# Minibinder design against a Nocardia DUF3558 domain-containing protein

Target sequence: MVATSLIACGANNNEMPRSPVTLWNPCTEISDDVLQSVGLRPATEDSGITRPLHSRQEICRWDAPRYAYTVTVYSTAETVTETELEPTLVEFQDVTLAERAGRQFRIAGDSKPFGCNVVFAAEQGGFQIRVFIDPSLVERENPCQRLDLVSRSIVPILPR

Starting binder: MDDLEDLYEDLEDLYEDVEERIDELDLEELSEFAERFEDRAHEFFERLSSDYDGDDPRAQALKYQLNRYRNNLYEYIQDYRFSDDDD

The two are predicted to dock like this:
Amino acid sequence: MVATSLIACGANNNEMPRSPVTLWNPCTEISDDVLQSVGLRPATEDSGITRPLHSRQEICRWDAPRYAYTVTVYSTAETVTETELEPTLVEFQDVTLAERAGRQFRIAGDSKPFGCNVVFAAEQGGFQIRVFIDPSLVERENPCQRLDLVSRSIVPILPR
Amino acid sequence: MDDLEDLYEDLEDLYEDVEERIDELDLEELSEFAERFEDRAHEFFERLSSDYDGDDPRAQALKYQLNRYRNNLYEYIQDYRFSDDDD
Repeated sequence: MVATSLIACGANNNEMPRSPVTLWNPCTEISDDVLQSVGLRPATEDSGITRPLHSRQEICRWDAPRYAYTVTVYSTAETVTETELEPTLVEFQDVTLAERAGRQFRIAGDSKPFGCNVVFAAEQGGFQIRVFIDPSLVERENPCQRLDLVSRSIVPILPR
Repeated sequence: MDDLEDLYEDLEDLYEDVEERIDELDLEELSEFAERFEDRAHEFFERLSSDYDGDDPRAQALKYQLNRYRNNLYEYIQDYRFSDDDD
């Protein structure tokens, strides 16, 4: 049988996960040249937590010199709709970054002058980019402006 | 410096305890841990800003590592939030 065999065989129906192909991995897919172009030090690469027990996501983050800002890219099966239902995420607004529509937001309780987030829809689910500004700096950069700047080079490489 | 390092070591111990026990903690316990961590981290940053030169390389190295711990705690909590909607 045609499609049934492919569905069973192609799905590897033996109870495999919803997403048998691994999520897009920002640590391996974002080149050093891209990182440097947005002021990040590739040597500071950190894949984040080692034991994500509750969700499937791939995370990578990097720091600017002297920890002036940190950029984290999240690759997840969570849709934008699911993200918008999280009660701790607030102040969603439409943005367009590097010609890709996204939803900018803040985390309630987070020190708001220090962080800015955007989530983009994707076939796998979604991508989130977070910028966090060093809270000990006297001269404070607007994290959403920094997010706009780093997105110019990072967003074009995110899969659809 | 000794007092800043003492604060850092307390924070490092708290973080390492979370890491070792992450598969045993529920979201409420993890959140309480993160609040305790943030309270102690506030003390560290106040001491850093009041008592140390912003260019002191040892103080900067401790700040850098402490912020990595803070980011990881946030990500552990985020991991729970995306998968905890069983209701």

The structures and binding effects described here, however plausible, are computed predictions rather than measurements.

## 1. Candidate E75R/Y80F/F82Y

In binder helix 3, E75 lies against target I59 and forms a salt bridge with target R61. Binder Y80 hydrogen-bonds to target H54, and binder F82 rests on target E78. Once these edits are in the sequence, predicted affinity is much lower than for the starting design, which remains the current lead. No reliable complex emerges. Placing arginine opposite target R61 is a plausible cause, though Y80F also removes a hydrogen-bonding hydroxyl.

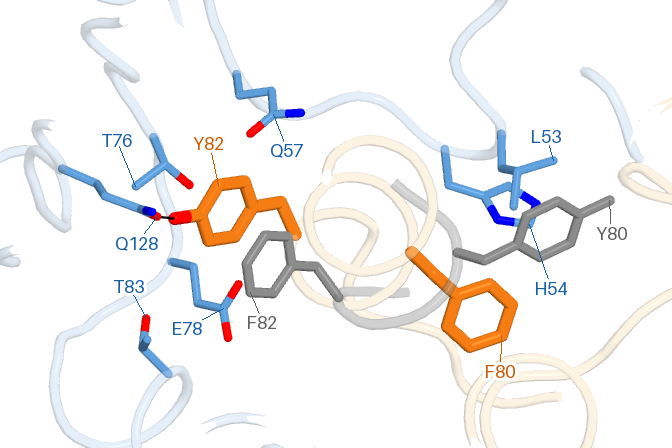
F82Y and Y80F near target H54, Q57 and E78, with old side chains gray, new ones orange and target residues blue. These views use one predicted model apiece and draw its polar contacts as dashes; the text goes by what most predictions agree on, which may be fewer bonds.

## 2. Candidate N67M/N71A/D79E

Binder N67 has no persistent partner, N71 touches target R61, and D79 hydrogen-bonds along the target's L53–S55 loop. Evaluated for its effect on binding, the set receives a neutral prediction and is not kept. Binder M67 grazes the target, A71 still meets R61, and E79 bonds to the L53 backbone and Q57. Binder Y80 leaves target H54, so contacts seem to be exchanged without net benefit.

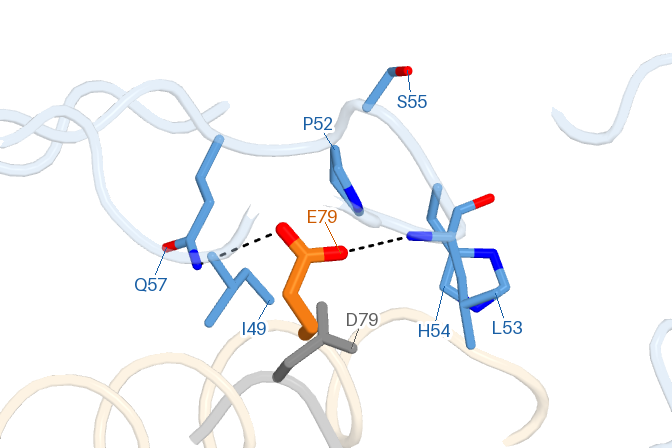
D79E beside target P52, L53, S55 and Q57.

## 3. Candidate N67M/D79E

The binder's unengaged N67 and loop-binding D79 change again, with N71 retained. Under this pair, predicted affinity holds roughly steady, and the current lead stays. Binder M67 settles against target Y67, F132 and P135, while E79 only skims the loop, so a gain may offset a loss. Comparison with candidate 2 suggests that N71A matters little in this setting.

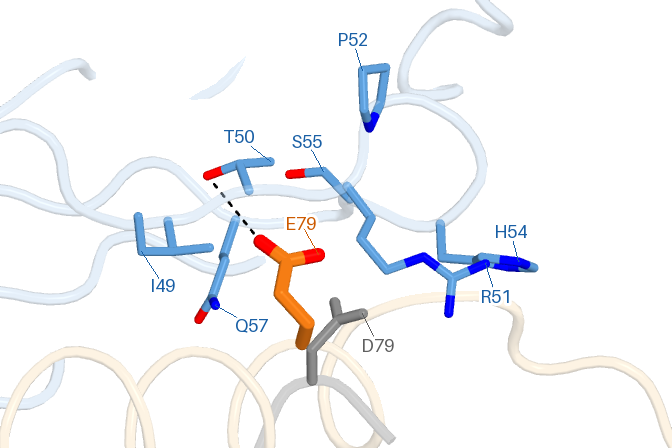
D79E near target I49, H54, S55 and Q57.

## 4. Candidate E75R/F82V/S83V

Binder E75 pairs with target R61, F82 contacts target E78, and S83 brushes target H54 and S55. As a result of these edits, predicted affinity is lost, and they are dropped. The binder cannot be placed with confidence. E75R is shared with candidate 1, which strengthens the suspicion of charge repulsion without isolating it.

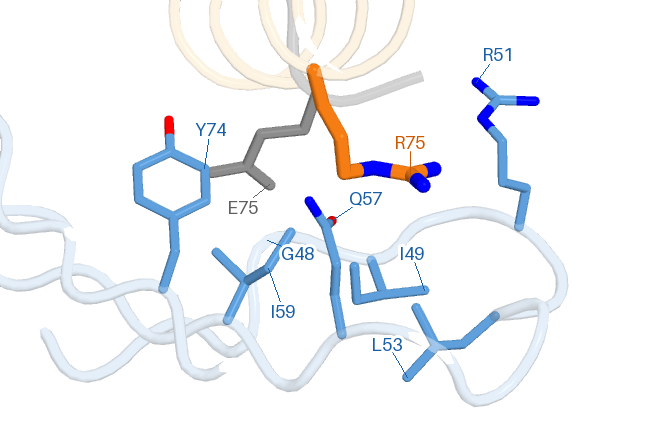
E75R among target I49, R51, I59 and Y74.

## 5. Candidate Y64R/Q78D/S83L

Binder Y64 lies against target Y67, Q78 against target Y74, and S83 at the edge of the target's H54 loop. The edits yield a binder predicted to grip less firmly than the current lead, so none is kept. Its placement is uncertain. Both contacts with target tyrosines may suffer, since one binder partner loses its ring and the other becomes shorter and charged.

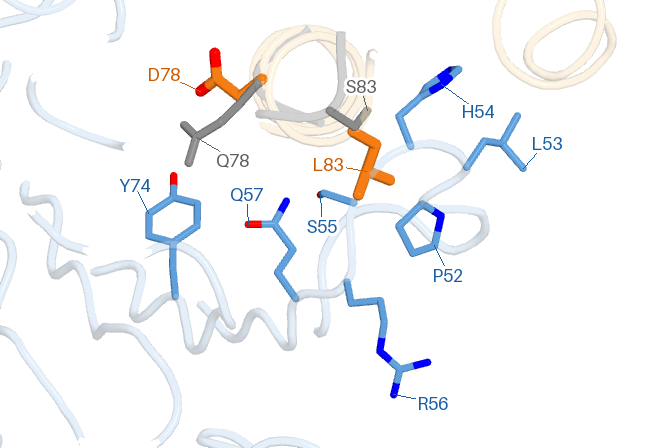
Q78D and S83L near target S55, Q57 and Y74, with the variant overlaid on the earlier design's pose.

## 6. Candidate E19S/Q78M/D79Y

Binder E19, in helix 1, lightly touches target R51. Binder Q78 meets target Y74, and D79 bonds to the target's L53–S55 loop. In the computational screen, the set is predicted to leave binding about unchanged and is not adopted. Binder S19 disengages, M78 makes only glancing contacts, and Y79 lies against target R51, S55 and Q57. The ring's packing may compensate for the aspartate's lost hydrogen bonds.

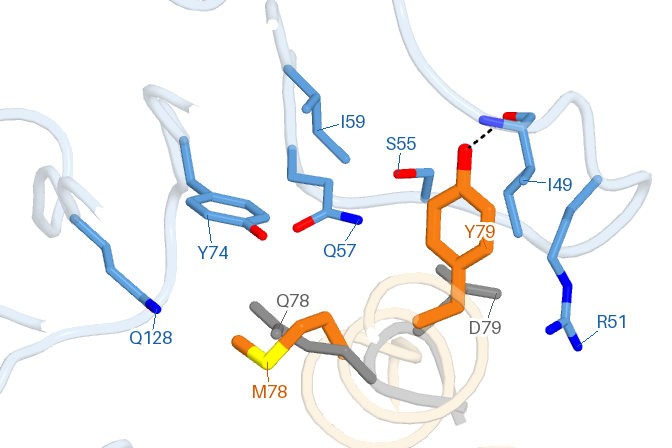
D79Y and Q78M near target R51, S55, Q57 and Y74.

## 7. Candidate S31A/F45A

Both residues sit in binder helix 2, and neither has a lasting target contact. Once S31A/F45A is in the sequence, predicted affinity is much higher, and this becomes the current lead.

Neither alanine engages the target, but the binder shifts. Its L27 reaches target T88, E38 reaches F114, and Y64 reaches R66, while its N71, N72 and E75 lose some packing. The effect appears indirect: alanine favors helices, and removing a bulky phenylalanine may let helix 2 settle closer. The two edits cannot be credited separately.

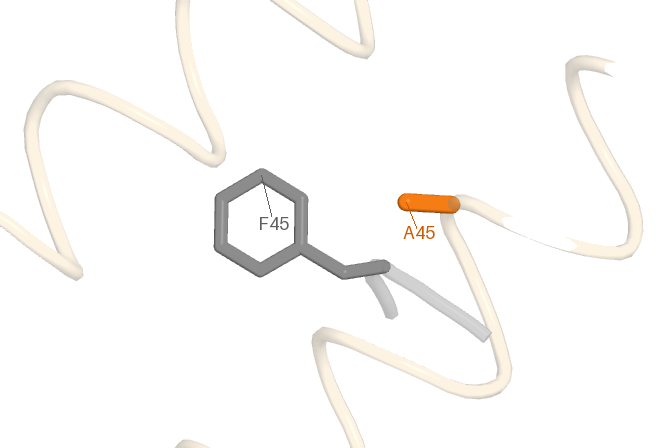
F45A, with no target residue close enough to be drawn.

## 8. Candidate L27N/E38G/R81N

Binder L27 touches target T88, E38 touches target F114, and R81 touches target E86. Evaluated for binding, the set receives a strongly unfavorable prediction and is discarded. No dependable pose is found. All three side chains lose bulk or reach, and glycine may also loosen helix 2.

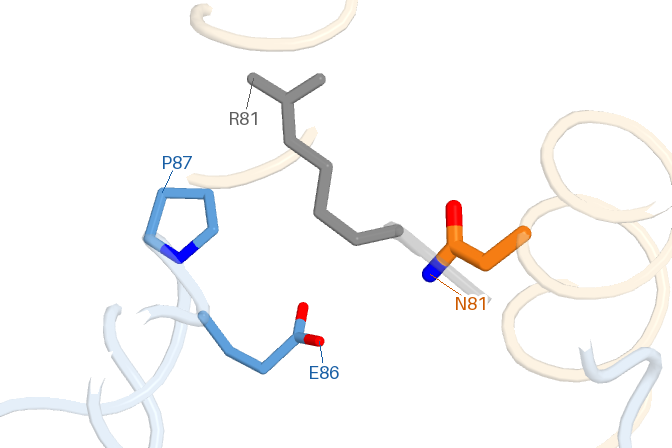
R81N near target E86 and P87, with the variant overlaid on the earlier design's pose.

## 9. Candidate R70K/F82L/D85A

Binder R70 rests on target P135 and F82 on target E78, while D85, in the binder's tail, has no regular partner. Under these edits, predicted affinity goes down sharply, and the current lead stands. Without a trustworthy complex, the cause is unclear. Lysine keeps the charge but lacks arginine's flat guanidinium group, which may matter here.

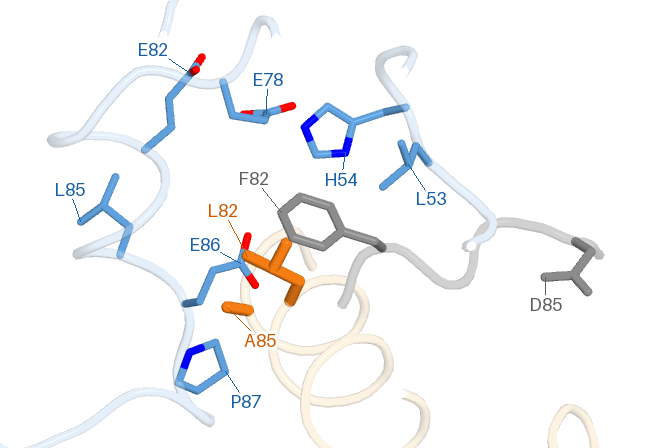
F82L and D85A near target E78, E86 and P87, with the variant overlaid on the earlier design's pose.

## 10. Candidate H42Y/N67M/F82I

Binder H42, in helix 2, makes no sustained contact. Binder N67 now touches target Y67 and hydrogen-bonds to D134, and binder F82 meets target E78. As a result of the three edits, predicted affinity is gained, and all pass into the current lead.

The pose shifts again. Binder Y42 covers target F114, P135 and V138, M67 lies against target D134, and I82 meets target P87. Binder A31 and A34 also reach target A108 and G109. An aromatic ring on a nonpolar patch is an appealing explanation, though H42Y is never tested alone.

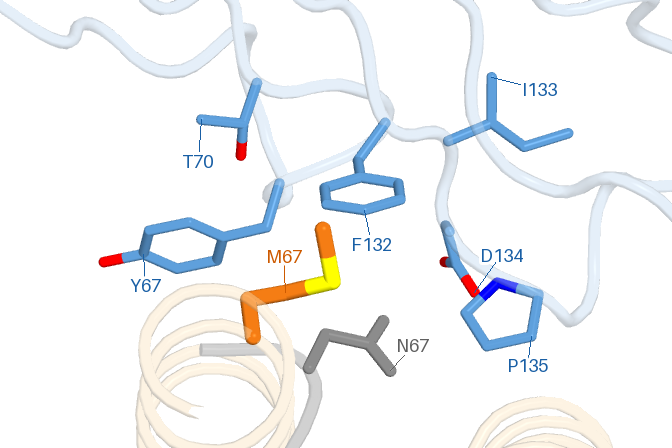
N67M near target Y67, F132, D134 and P135.

## 11. Candidate Y74F/D79E/D84G

Binder Y74 sits against target I107, D110 and F132. Binder D79 contacts target R51 and hydrogen-bonds to L53 and H54, while D84 is unengaged. The edits yield a binder predicted to grip more firmly, and it becomes the current lead.

Binder F74 keeps its neighbors and adds target R130, E79 bonds to target S55 and Q57, and G84 stays free. Elsewhere, binder D39 gains a salt bridge to target K112. Removing the hydroxyl may ease burial of the ring, and glutamate's reach may suit this pose. D79E appeared in neutral candidates earlier, so the benefit may depend on context or on the other edits.

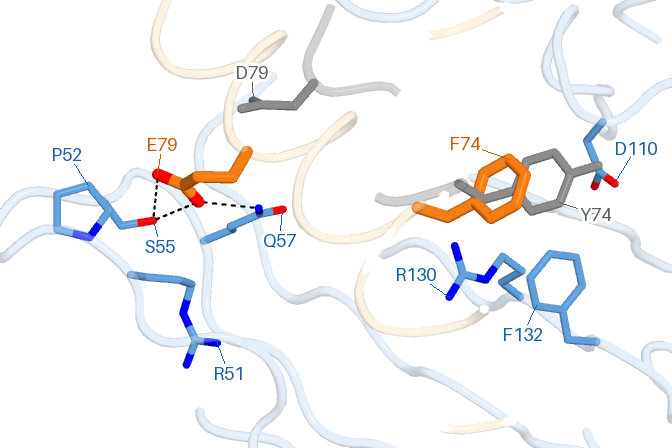
Y74F and D79E with target S55, Q57, R130 and F132.

## 12. Candidate A41H/Y64R/D86E

Binder A41 grazes target P135, Y64 rests against target Y67, and D86 has no stable partner. In the computational screen, the set is predicted to weaken binding greatly and is not kept. Binder H41 meets P135, R64 still touches Y67, and E86 stays free. The hydrogen bonds from binder E35 to target S111 and binder N71 to target T70 disappear, though others form. The contacts do not clearly explain so large a drop.

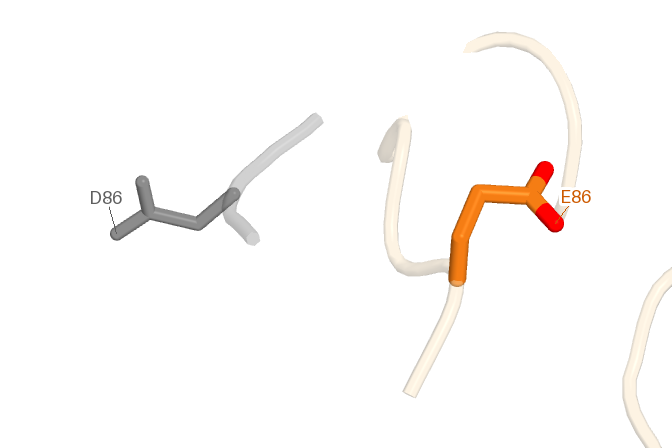
D86E, with the old binder overlaid on the new pose and no target residue close enough to be drawn.

## 13. Candidate A34K/L66R/R70Q

Binder A34 and L66 lightly touch target G109 and P135, respectively. Binder R70 lies across target F132 and P135 and hydrogen-bonds to the I133 backbone. Once these edits are in the sequence, predicted affinity is much lower, leaving the current lead in place.

Binder K34 and R66 form salt bridges with target D110 and D134, but Q70 retains only F132. The binder's links to target S111 and K112 also vanish. New charge pairs apparently do not make up for these losses.

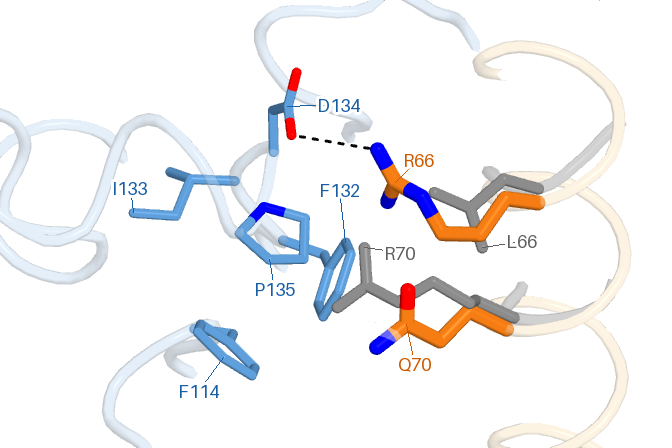
R70Q and L66R near target F132, I133, D134 and P135.

## 14. Candidate N72Q/F74H/Q78F

Binder N72 hydrogen-bonds to target R61, F74 nestles among target I107, D110, R130 and F132, and Q78 bonds to target Q57 and Q128. Evaluated for binding, the set receives a strongly unfavorable prediction and is dropped. No credible pose results. Histidine probably suits the partly nonpolar site less well, and phenylalanine cannot reproduce glutamine's hydrogen bonds.

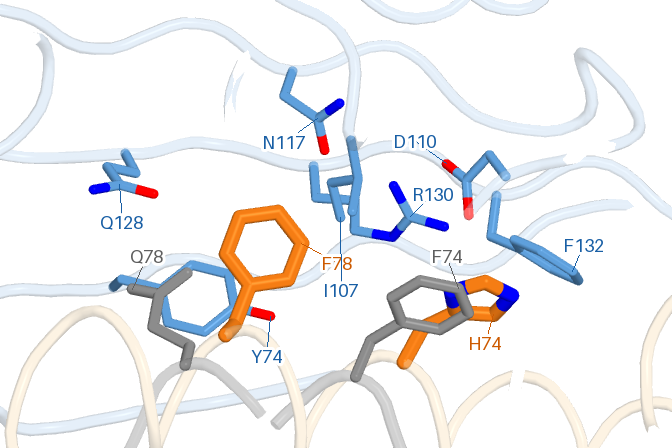
Q78F and F74H near target Y74, I107, Q128 and F132.

## 15. Candidate N71A/Q78M

Binder N71 touches target R61 and hydrogen-bonds to T70, while binder Q78 bonds to target Q57 and Q128. Under this pair, predicted affinity goes down steeply, and the current lead is retained. Binder A71 touches target R61 and F132, and M78 touches target Y74, but the hydrogen bonds are gone. Each edit appeared in a neutral candidate before those bonds formed, suggesting that these amides matter more in the present pose.

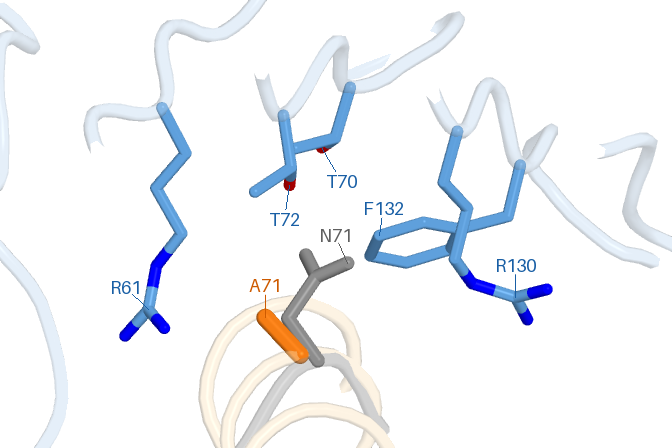
N71A near target R61, T70 and F132.

## 16. Candidate E38L/D39K/E79G

Binder E38 touches target F132 and sits near the like-charged D110. Binder D39 pairs with target K112, and E79 bonds to target S55 and Q57. As a result of these edits, much predicted affinity is lost, and none is kept. The complex is too uncertain to inspect. Any relief of repulsion at position 38 is probably outweighed by lysine facing lysine and by the missing side chain at 79.

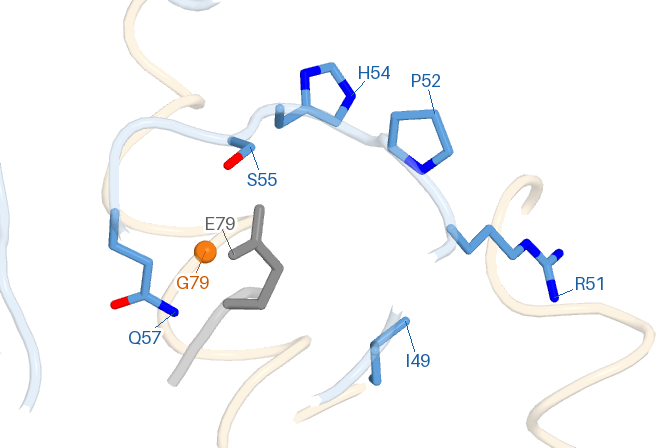
E79G beside target R51, P52, S55 and Q57.

## 17. Candidate Q60L/M67R/E75D

Binder Q60 skims target R66 and Y67, and M67 lies against target Y69 and D134. Binder E75 contacts target I49 and I59 and pairs with R61. The edits yield a binder predicted to grip far less firmly than the current lead, and they are set aside.

Binder L60 remains peripheral, D75 keeps the salt bridge, and R67 turns toward target D63, Y67 and T70. Binder Y42 loses target P135, and binder E35 loses target S111. This rearrangement seems a likelier cause than the shorter acid at 75.

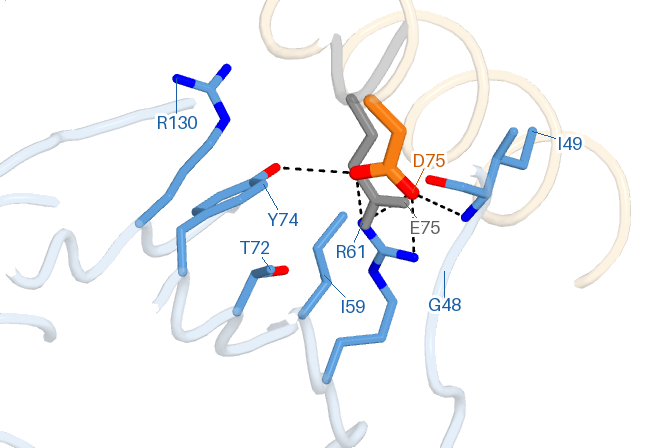
E75D among target I49, I59, R61 and Y74.

## 18. Candidate K63S/N72V/E75M

Binder K63 forms a salt bridge with target D134, while N72 and E75 both engage target I49 and R61. In the computational screen, the set is predicted to weaken binding severely and is not adopted. No convincing pose emerges, plausibly because target D134 loses its countercharge and R61 loses its polar partners together.

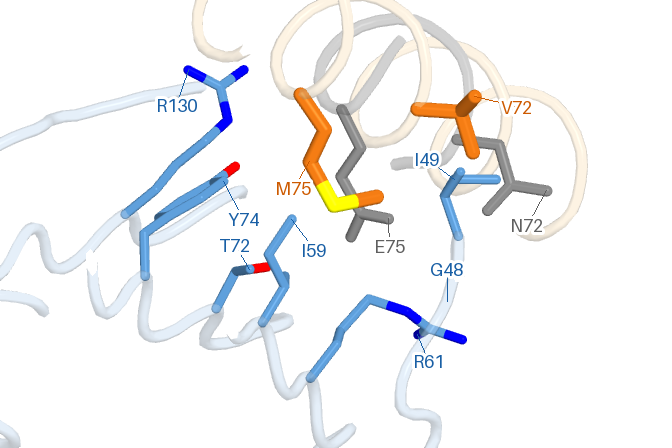
E75M and N72V near target I49, I59 and R61.

## The final design and what the predictions favor

Candidate 11 is the best design, carrying S31A/H42Y/F45A/N67M/Y74F/D79E/F82I/D84G. It is predicted to bind far better than the starting design, with a confidently modelled interface.

Final binder: MDDLEDLYEDLEDLYEDVEERIDELDLEELAEFAERFEDRAYEFAERLSSDYDGDDPRAQALKYQLMRYRNNLFEYIQEYRISGDDD

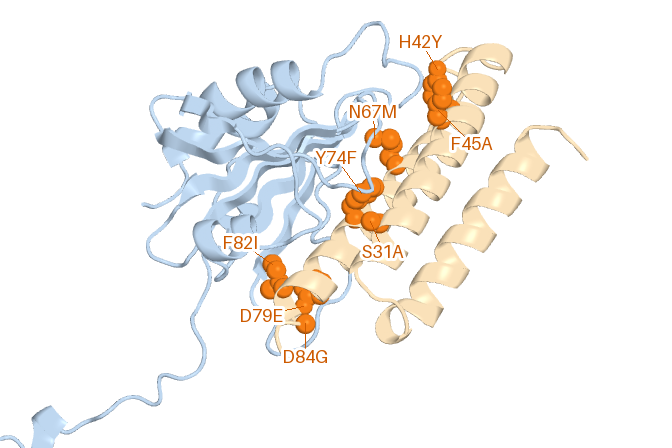
The final complex, with the target pale blue, the binder pale orange and side chains that differ from the start shown as orange spheres.

Because every candidate combines edits, preferences at single positions are inferences. Along binder helix 3, the predictions favor a polar network: an acid at 75 and asparagine at 72 for target R61, asparagine at 71 for target T70, and glutamine at 78 for target Q57 and Q128. Binder K63 complements target D134, and R70 reaches the target's I133 backbone. Glutamate suits position 79 in the final pose, although the starting pose also tolerates aspartate or tyrosine.

Around this network, the favored binder side chains are aromatic or nonpolar: F74 by target I107 and F132, Y42 on target F114 and P135, Y64 on target Y67, and M67 by target Y69. In helix 2, the predictions also favor alanine at 31 and 45 and an acid at 39 facing target K112.

They argue against positive charge opposite target R61 or K112, removing the amides at binder positions 71 and 78 together, replacing binder R70, and putting glycine at contacting helix positions. Extra salt bridges alone do not ensure better predicted binding, especially when existing contacts are lost.